A tryptophan sits at the heart of this site on the molybdopterin synthase sulfur carrier subunit from Sulfobacillus. Its broad indole ring offers a binder both a nonpolar face and a hydrogen bond donor, and acidic residues lie on either side of it in the same loop.

The target sequence: MSIMVLFFSFAADRMNARQKLYDLDGTMTVKEFFEKFLVKPLGDPFDAWLFSVNQEWVDGDAQLHDGDEVAVVPPVSGG

The starting binder, a 114-residue nanobody: QVQLVESGGGLVQAGGSLRLSCAASGSIASIKLTGWYRQAPGKQRELVAAITRDGGTFYADSVKGRFTLSRDNAKNTVYLQMNSLKPEDTAVYYCNVYAGGNYWGQGTQVTVSS

Here is the predicted structure of the unmutated complex.
Amino acid sequence: MSIMVLFFSFAADRMNARQKLYDLDGTMTVKEFFEKFLVKPLGDPFDAWLFSVNQEWVDGDAQLHDGDEVAVVPPVSGG
Amino acid sequence: QVQLVESGGGLVQAGGSLRLSCAASGSIASIKLTGWYRQAPGKQRELVAAITRDGGTFYADSVKGRFTLSRDNAKNTVYLQMNSLKPEDTAVYYCNVYAGGNYWGQGTQVTVSS
């Protein structure tokens, strides 16, 4: 299963990439993917981020499918 | 179960300003975030800005410093103040909310002439 992940704003700086392709072994949720691959390089917990899949907002329990485009969006507090 | 009404679009010269409004009704207590997307002819829809229930905001790099979100909770309305408009900002702007699902407005046209 392959997904493309887009990193917005300072998430791109932390990942040193604006996008990255991930090849996954089997299915997983957005939250499981974040915890396995993103939490360490991004440095903030899951709840600090917004996620969209294929241009629609999702919660962490959304399932990922082959060919999905996932956006990782960091809201700035205090706005 | 959320209805959205956008307003405030129009024709404006480059350097001008517009304020878009997105008024929500229905099951509004479940709204977790409100956002604006835009779609120019022949392009994919893109995220422009979003505001969470807790007041966190996001702006796309192409609009940062020019566009500002605000919220009036008494009116259940989110505003997008668009300043220093450029022809590249020309698009249909869609309000979107996430409330256990995604809900979309019908879109409002913004046209920026040079």
């Amino acid at each position: 299963m392959s997904i493309m992940v887009l990193f917005f704003s300072f998430a791109a700086d932390r990942m040193n990439a604006r996008q990255k392709l991930y090849d996954l072994d089997g299915t997983m949720t957005v939250k499981e993917f974040f915890e396995k691959f993103l939490v360490k390089p991004l440095g903030d917990p899951f709840d600090a981020w917004l996620f969209s899949v294929n241009q629609e907002w999702v919660d962490g329990d959304a399932q990922l499918h082959d060919g999905d485009e996932v956006a990782v969006v960091p809201p700035v507090s205090g706005g | 179960q959320v209805q959205l009404v956008e307003s405030g679009g129009g024709l404006v010269q480059a350097g001008g300003s517009l304020r878009l409004s997105c008024a929500a009704s229905g099951s509004i207590a479940s709204i977790k975030l409100t956002g604006w997307y835009r779609q120019a002819p022949g392009k994919q829809r893109e995220l422009v800005a979003a505001i969470t229930r807790d007041g966190g905001t996001f702006y796309a790099d192409s609009v940062k410093g020019r566009f500002t979100l605000s919220r009036d909770n008494a009116k259940n309305t989110v505003y997008l103040q668009m300043n220093s408009l450029k022809p590249e900002d020309t698009a249909v702007y869609y309000c979107n909310v996430y409330a256990g699902g995604n809900y979309w407005g019908q879109g409002t046209q913004v046209t920026v002439s040079s």

Every structure and change in binding described here comes from computation, and none has been measured. Residues are numbered sequentially along each chain, with no antibody scheme.

The starting design, our first baseline, surrounds that tryptophan, Trp57, with Leu33, Leu47, Ala50 and the CDR3 residues Asn96, Tyr98 and Asn102. Its Lys32 forms a salt bridge with the target's Asp59. CDR2 covers a nonpolar patch of the target that includes Phe8, Leu50, Val73 and Pro75.

The first variant combines T57V, F58W, N96S and N102R, and it scores below the baseline. Beforehand, the binder's Thr57 makes a backbone hydrogen bond with target Val76, Phe58 rests on target Phe8 and Val73, and both asparagines hydrogen bond to target Trp57. The variant cannot be placed reliably on the target, and no one replacement can be blamed.

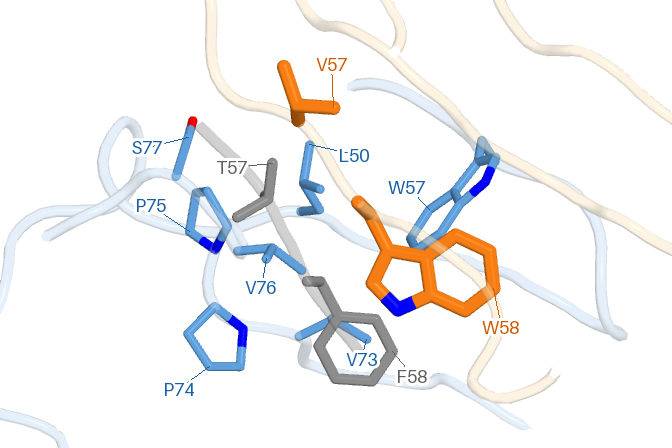
F58W and T57V near target Val73, Pro74 and Val76, with old side chains in gray, new ones in orange and target residues in blue. Only one of the repeated predictions is pictured each time, with dashes for its possible hydrogen bonds; the text counts only contacts that most of the models share.

R53S with G56R is predicted to bind more tightly. In CDR2, position 53 has no lasting contact either way. Gly56 only grazes the target, whereas Arg56 lies against target Pro75 and Val76, and the binder's Phe58 gains contact with target Pro74. Arginine's long hydrocarbon stem plausibly supplies packing that glycine cannot, though the two replacements are not separated. Both enter the baseline.

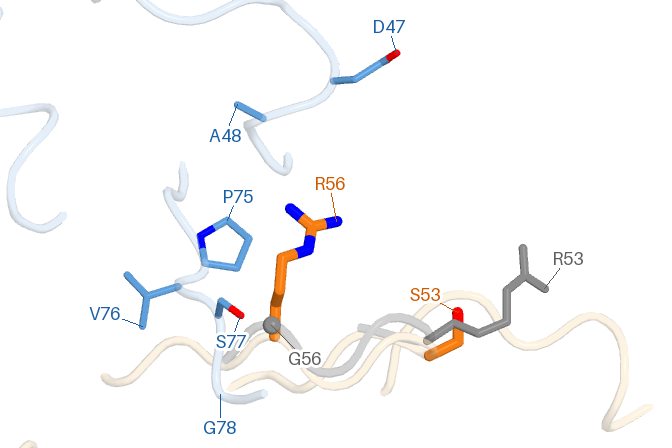
G56R and R53S, with target Asp47, Ala48, Pro75 and Val76.

Y98K alone scores far below the new baseline. The binder's Tyr98 lies along target Trp57, Val58 and Asp59, hydrogen bonding to the aspartate's backbone and side chain. Lysine could in principle pair with that acid, but in this setting no dependable binding arrangement emerges.

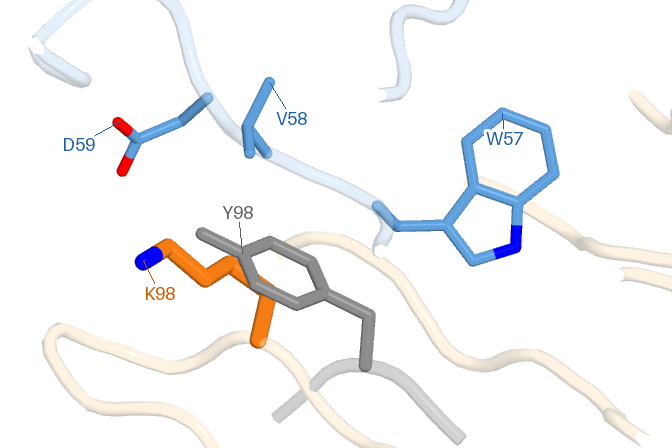
Y98K beside target Trp57, Val58 and Asp59.

The calculation favors T52V. In the baseline, this CDR2 threonine touches target Leu50, while valine reaches target Pro75 too. Exchanging a hydroxyl for a methyl keeps the branched shape and probably suits these nonpolar neighbors better. The framework's Arg45 also gains a hydrogen bond to target Gln55, and Val52 is carried forward.

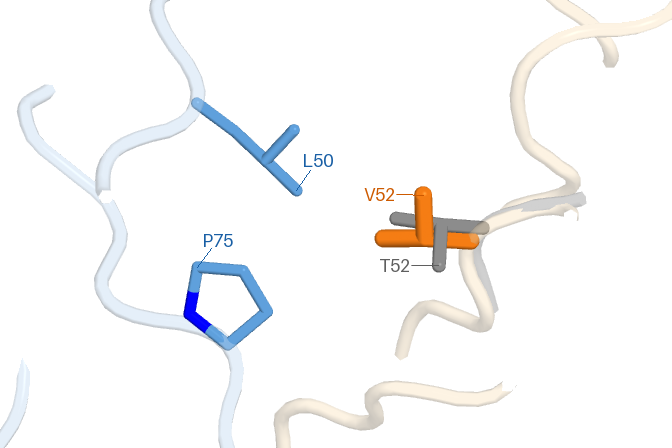
T52V with target Leu50 and Pro75.

Together, V52W and Y98F are predicted to destabilize the complex greatly. Tryptophan may be too bulky where valine fits against target Leu50 and Pro75, and phenylalanine lacks the hydroxyl that tyrosine can offer target Asp59. With no trustworthy structure for the variant, either could be responsible.

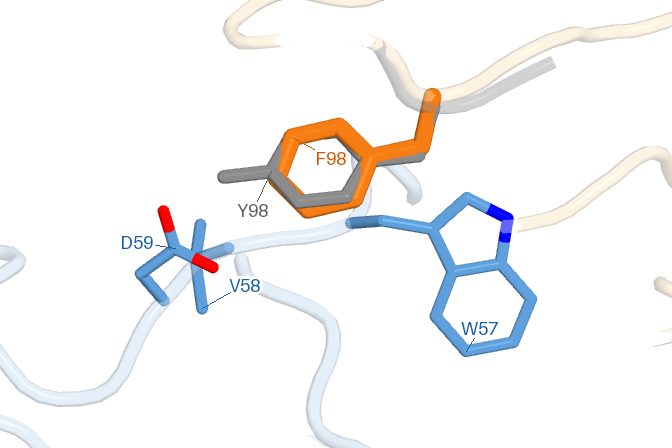
Y98F next to target Trp57, Val58 and Asp59.

K32T paired with Y98K is strongly disfavored. The binder's Lys32 and Tyr98 both engage target Asp59, so this variant gives up a salt bridge along with the tyrosine's hydrogen bonds. Its placement is too uncertain to show whether the new lysine takes over either role.

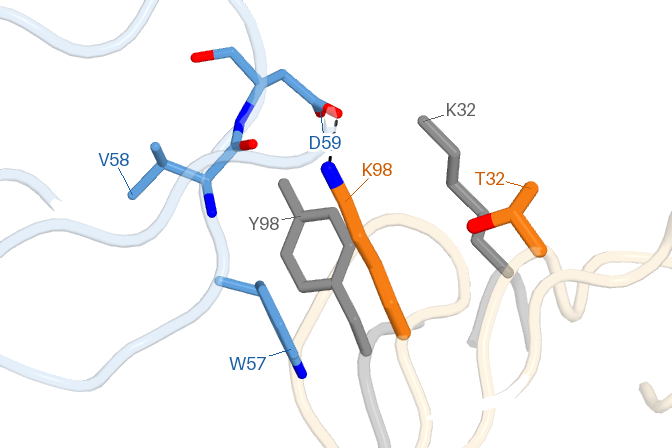
Y98K and K32T, with target Trp57, Val58 and Asp59.

With N102V, the nanobody is predicted to bind much more weakly. Its Asn102 sits against target Glu56 and Trp57 and hydrogen bonds to the tryptophan's backbone. Valine's side chain cannot make that bond, a likely cost, although the new contacts are unresolved.

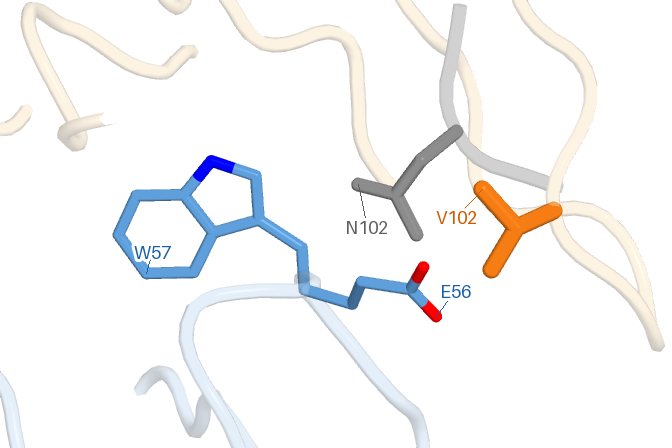
N102V alongside target Glu56 and Trp57.

N96W also falls far below the baseline. The small amide of the binder's Asn96 hydrogen bonds to target Trp57. A second indole here would probably lose that bond and crowd the target's ring, and the calculation settles on no clear complex.

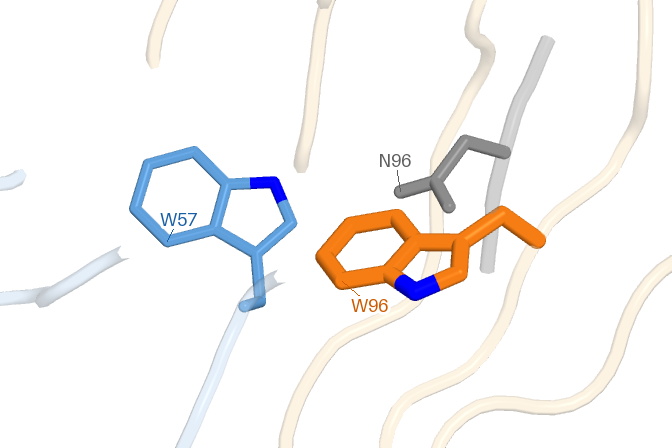
N96W and target Trp57.

The next variant, I28T plus Y98K, is heavily disfavored by the calculation. Ile28 in CDR1 has no steady hold on the target, and changing it does not make up for replacing the tyrosine that lies along target Trp57 to Asp59. Where this variant would sit is unclear.

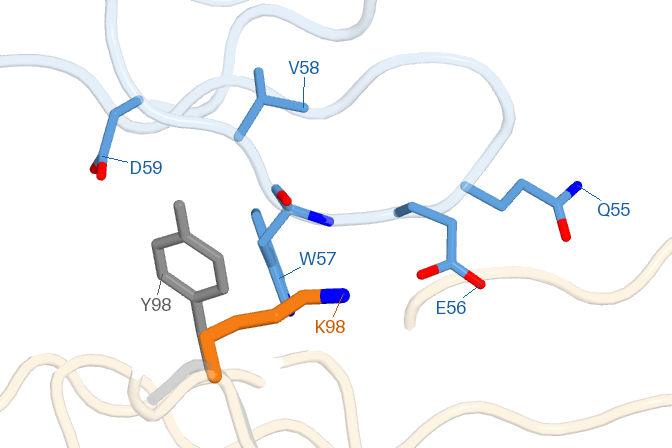
Y98K laid onto the earlier design's pose, near target Gln55 through Asp59.

Combining Y98H and N102K is predicted to destabilize the complex severely. Both new side chains are polar, but their reach differs from that of the residues that hydrogen bond to target Asp59 and the Trp57 backbone. Polarity alone may be insufficient, though there is no reliable structure to check.

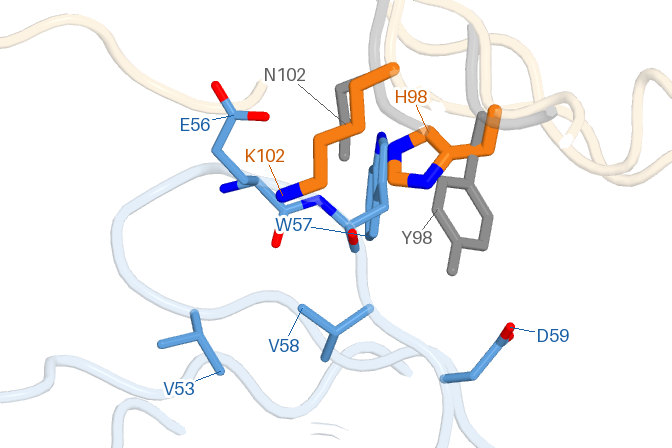
Y98H and N102K overlaid on the earlier design's pose, with target Glu56, Trp57 and Asp59.

T57V with N102Y scores far below the baseline. The binder's Thr57 bonds to target Val76 through its main chain, which valine could in principle preserve. Tyrosine, meanwhile, puts a large ring where a compact amide meets the backbone of target Trp57. That makes N102Y the likelier cause, but the variant's contacts cannot be established.

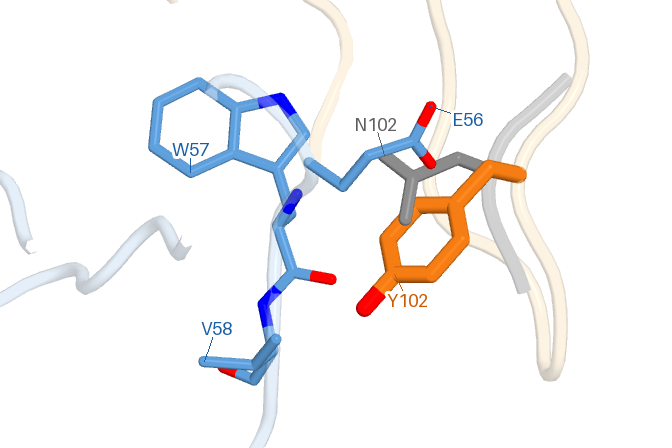
N102Y placed on the earlier design's pose, beside target Glu56, Trp57 and Val58.

R56E is expected to bind far more weakly. Glutamate shortens the side chain that covers target Pro75 and Val76, and reverses its charge. Lost packing or repulsion from the target's nearby Asp47 could explain why no convincing complex forms.

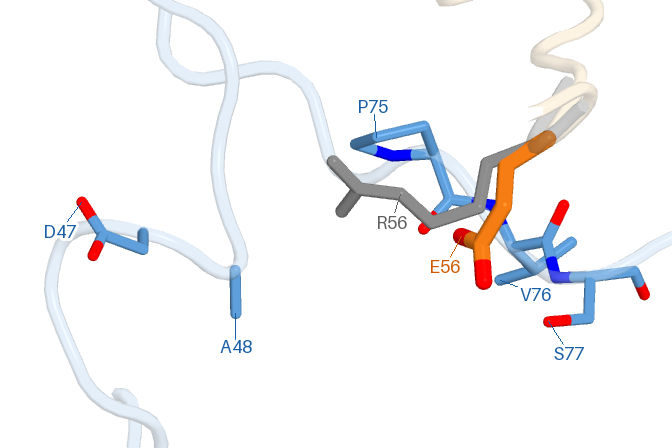
R56E laid onto the earlier design's pose, with target Asp47, Pro75 and Val76.

A variant carrying K32T, L33V, Y98K and G101T scores above the baseline. The salt bridge to target Asp59 passes from the binder's position 32 to Lys98, which also lies against target Trp57 and Val58. Val33 keeps leucine's contacts with target Leu50 and Trp57, neither new threonine holds a steady contact, and framework Tyr37 gains contact with target Gln55.

K32T and Y98K are strongly disfavored as a pair on this same baseline, so L33V, G101T or both make the difference. Perhaps the smaller valine leaves room, or threonine restrains CDR3, but the contacts do not settle it. All four replacements join the baseline.

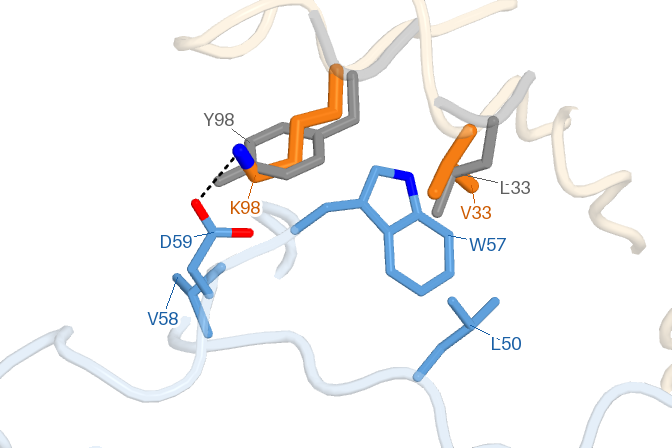
Y98K and L33V among target Leu50, Trp57, Val58 and Asp59.

The calculation strongly disfavors the combination of V52L, F58V, K98V and N102Y. It removes the binder's aromatic ring from target Phe8, Val73 and Pro74, the charge that pairs with target Asp59, and the amide that bonds to target Trp57. With so much altered and no credible placement, the individual costs are unknown.

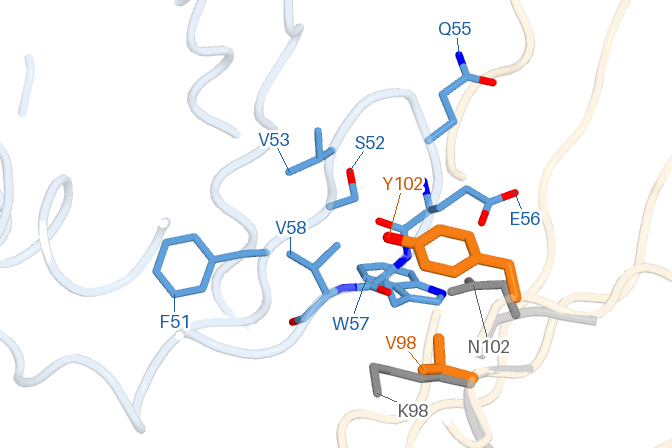
N102Y and K98V superimposed on the earlier design's pose, near target Gln55 through Val58.

N96K is predicted to bind much more weakly. The lysine finds partners, forming a salt bridge with target Glu56, hydrogen bonding to the backbone of target Gln55 and touching target Trp57. However, the asparagine's hydrogen bond to that tryptophan disappears, as does the packing of the binder's Tyr37 against it. The new interactions seem to be worth less than a close fit around the indole.

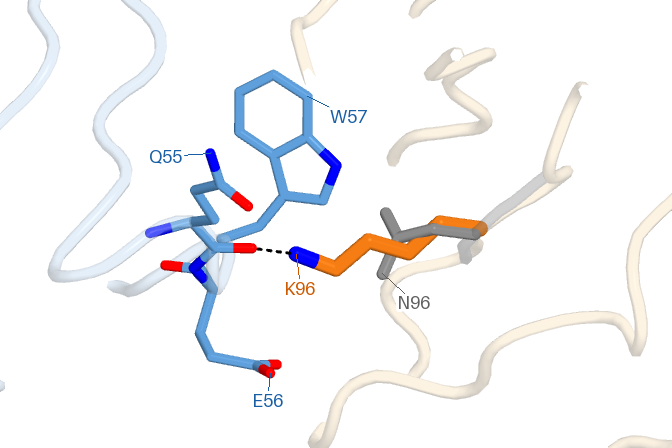
N96K with target Gln55, Glu56 and Trp57.

G35Y, V52I, T57L and N96I together score far below the baseline. The binder's Gly35 just brushes target Trp57, so a tyrosine there may lack room, and isoleucine at 96 cannot keep the hydrogen bond to that residue. These remain guesses, since the variant has no well-defined position on the target.

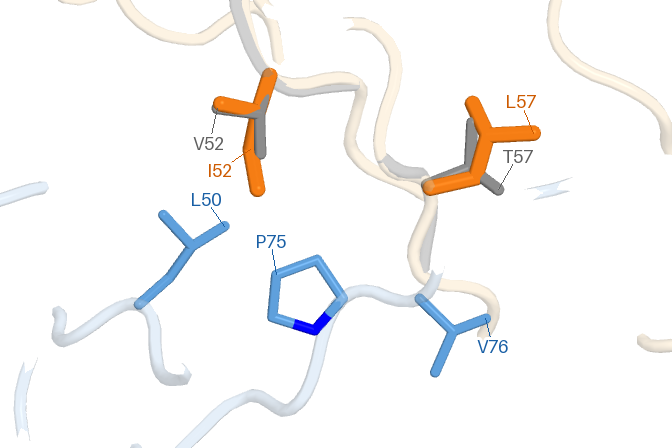
T57L and V52I laid onto the earlier design's pose, with target Leu50, Pro75 and Val76.

Making G35A, V52P, R56K and T57M at once is predicted to destabilize the complex sharply. In the baseline, Arg56 now hydrogen bonds to the backbone of target Ala48 as well as covering target Pro75 and Val76. Lysine may not reproduce that geometry, and proline may distort CDR2, but the modelled complex is too uncertain to tell.

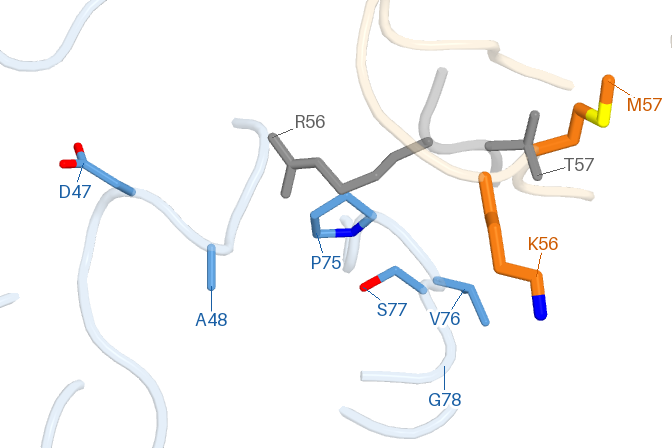
R56K and T57M near target Ala48, Pro75 and Val76.

R56G and K98Y, which restore two starting residues, are strongly disfavored. Tyr98 recovers its hydrogen bonds to target Asp59 in place of the salt bridge, while Gly56 loses the bond to target Ala48 and only skims target Pro75 and Val76. In the framework, Tyr37 lets go of target Trp57 and Arg45 of target Gln55. With the binder's Lys32 already gone, leaving Asp59 without a charged partner may add to the cost.

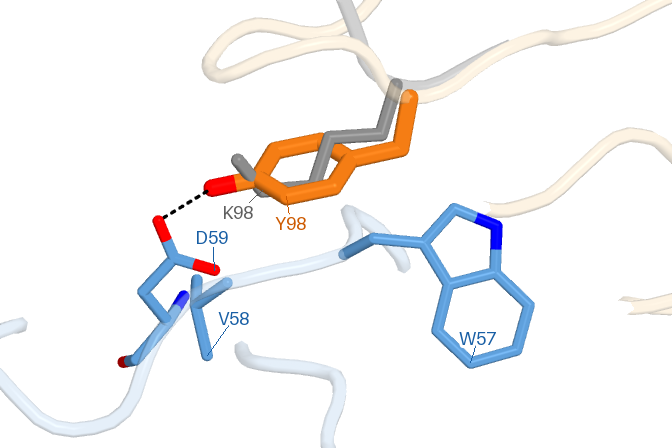
K98Y beside target Trp57, Val58 and Asp59.

On its own, V52W scores far below the baseline. Valine's compact contact with target Leu50 and Pro75 gives way to a complex that cannot be modelled with confidence. This time the replacement is isolated, which supports the idea that the spot is too tight for an indole.

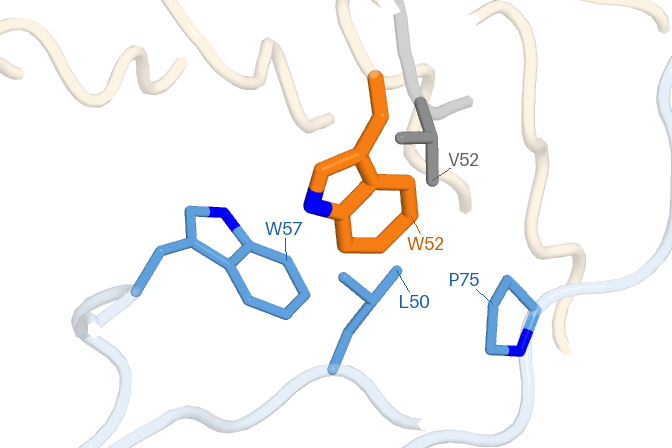
V52W with target Leu50, Trp57 and Pro75.

The best design overall carries K32T, L33V, T52V, R53S, G56R, Y98K and G101T. It scores far above the starting nanobody, and its interface is predicted with confidence.

Its sequence: QVQLVESGGGLVQAGGSLRLSCAASGSIASITVTGWYRQAPGKQRELVAAIVSDGRTFYADSVKGRFTLSRDNAKNTVYLQMNSLKPEDTAVYYCNVKAGTNYWGQGTQVTVSS

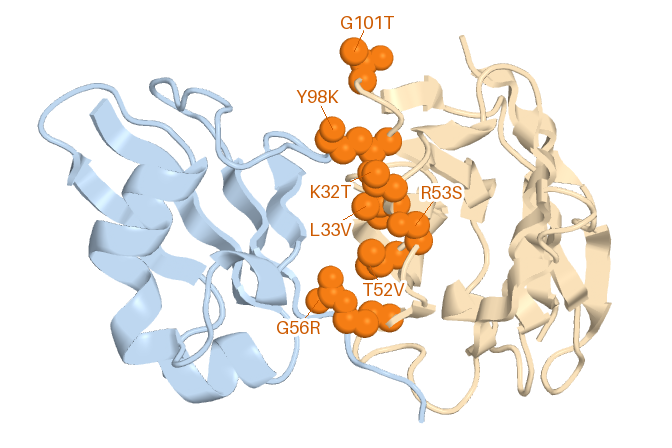
The whole final complex, with the target in pale blue, the binder in pale orange and side chains that differ from the start as orange spheres.

The predictions favor a binder that fits closely around target Trp57, using Val33, Tyr37, Leu47 and Ala50 for packing and the small amides of Asn96 and Asn102 for hydrogen bonds. They also appear to favor a positive partner for target Asp59. Binder Lys98 fills that role, but is favored only when K32T, L33V and G101T accompany it among the combinations tried. The framework adds polar links, from Arg45 to target Gln55 and from Asp61 to target Arg18.

Over the target's nonpolar patch, the favored CDR2 has a compact valine at 52, a long arginine at 56, a backbone hydrogen bond from 57 and a phenylalanine ring at 58. The calculations argue against tryptophan at binder position 52, an acid at 56, and exchanging the asparagine at 96 or 102 for a nonpolar, bulky or charged side chain.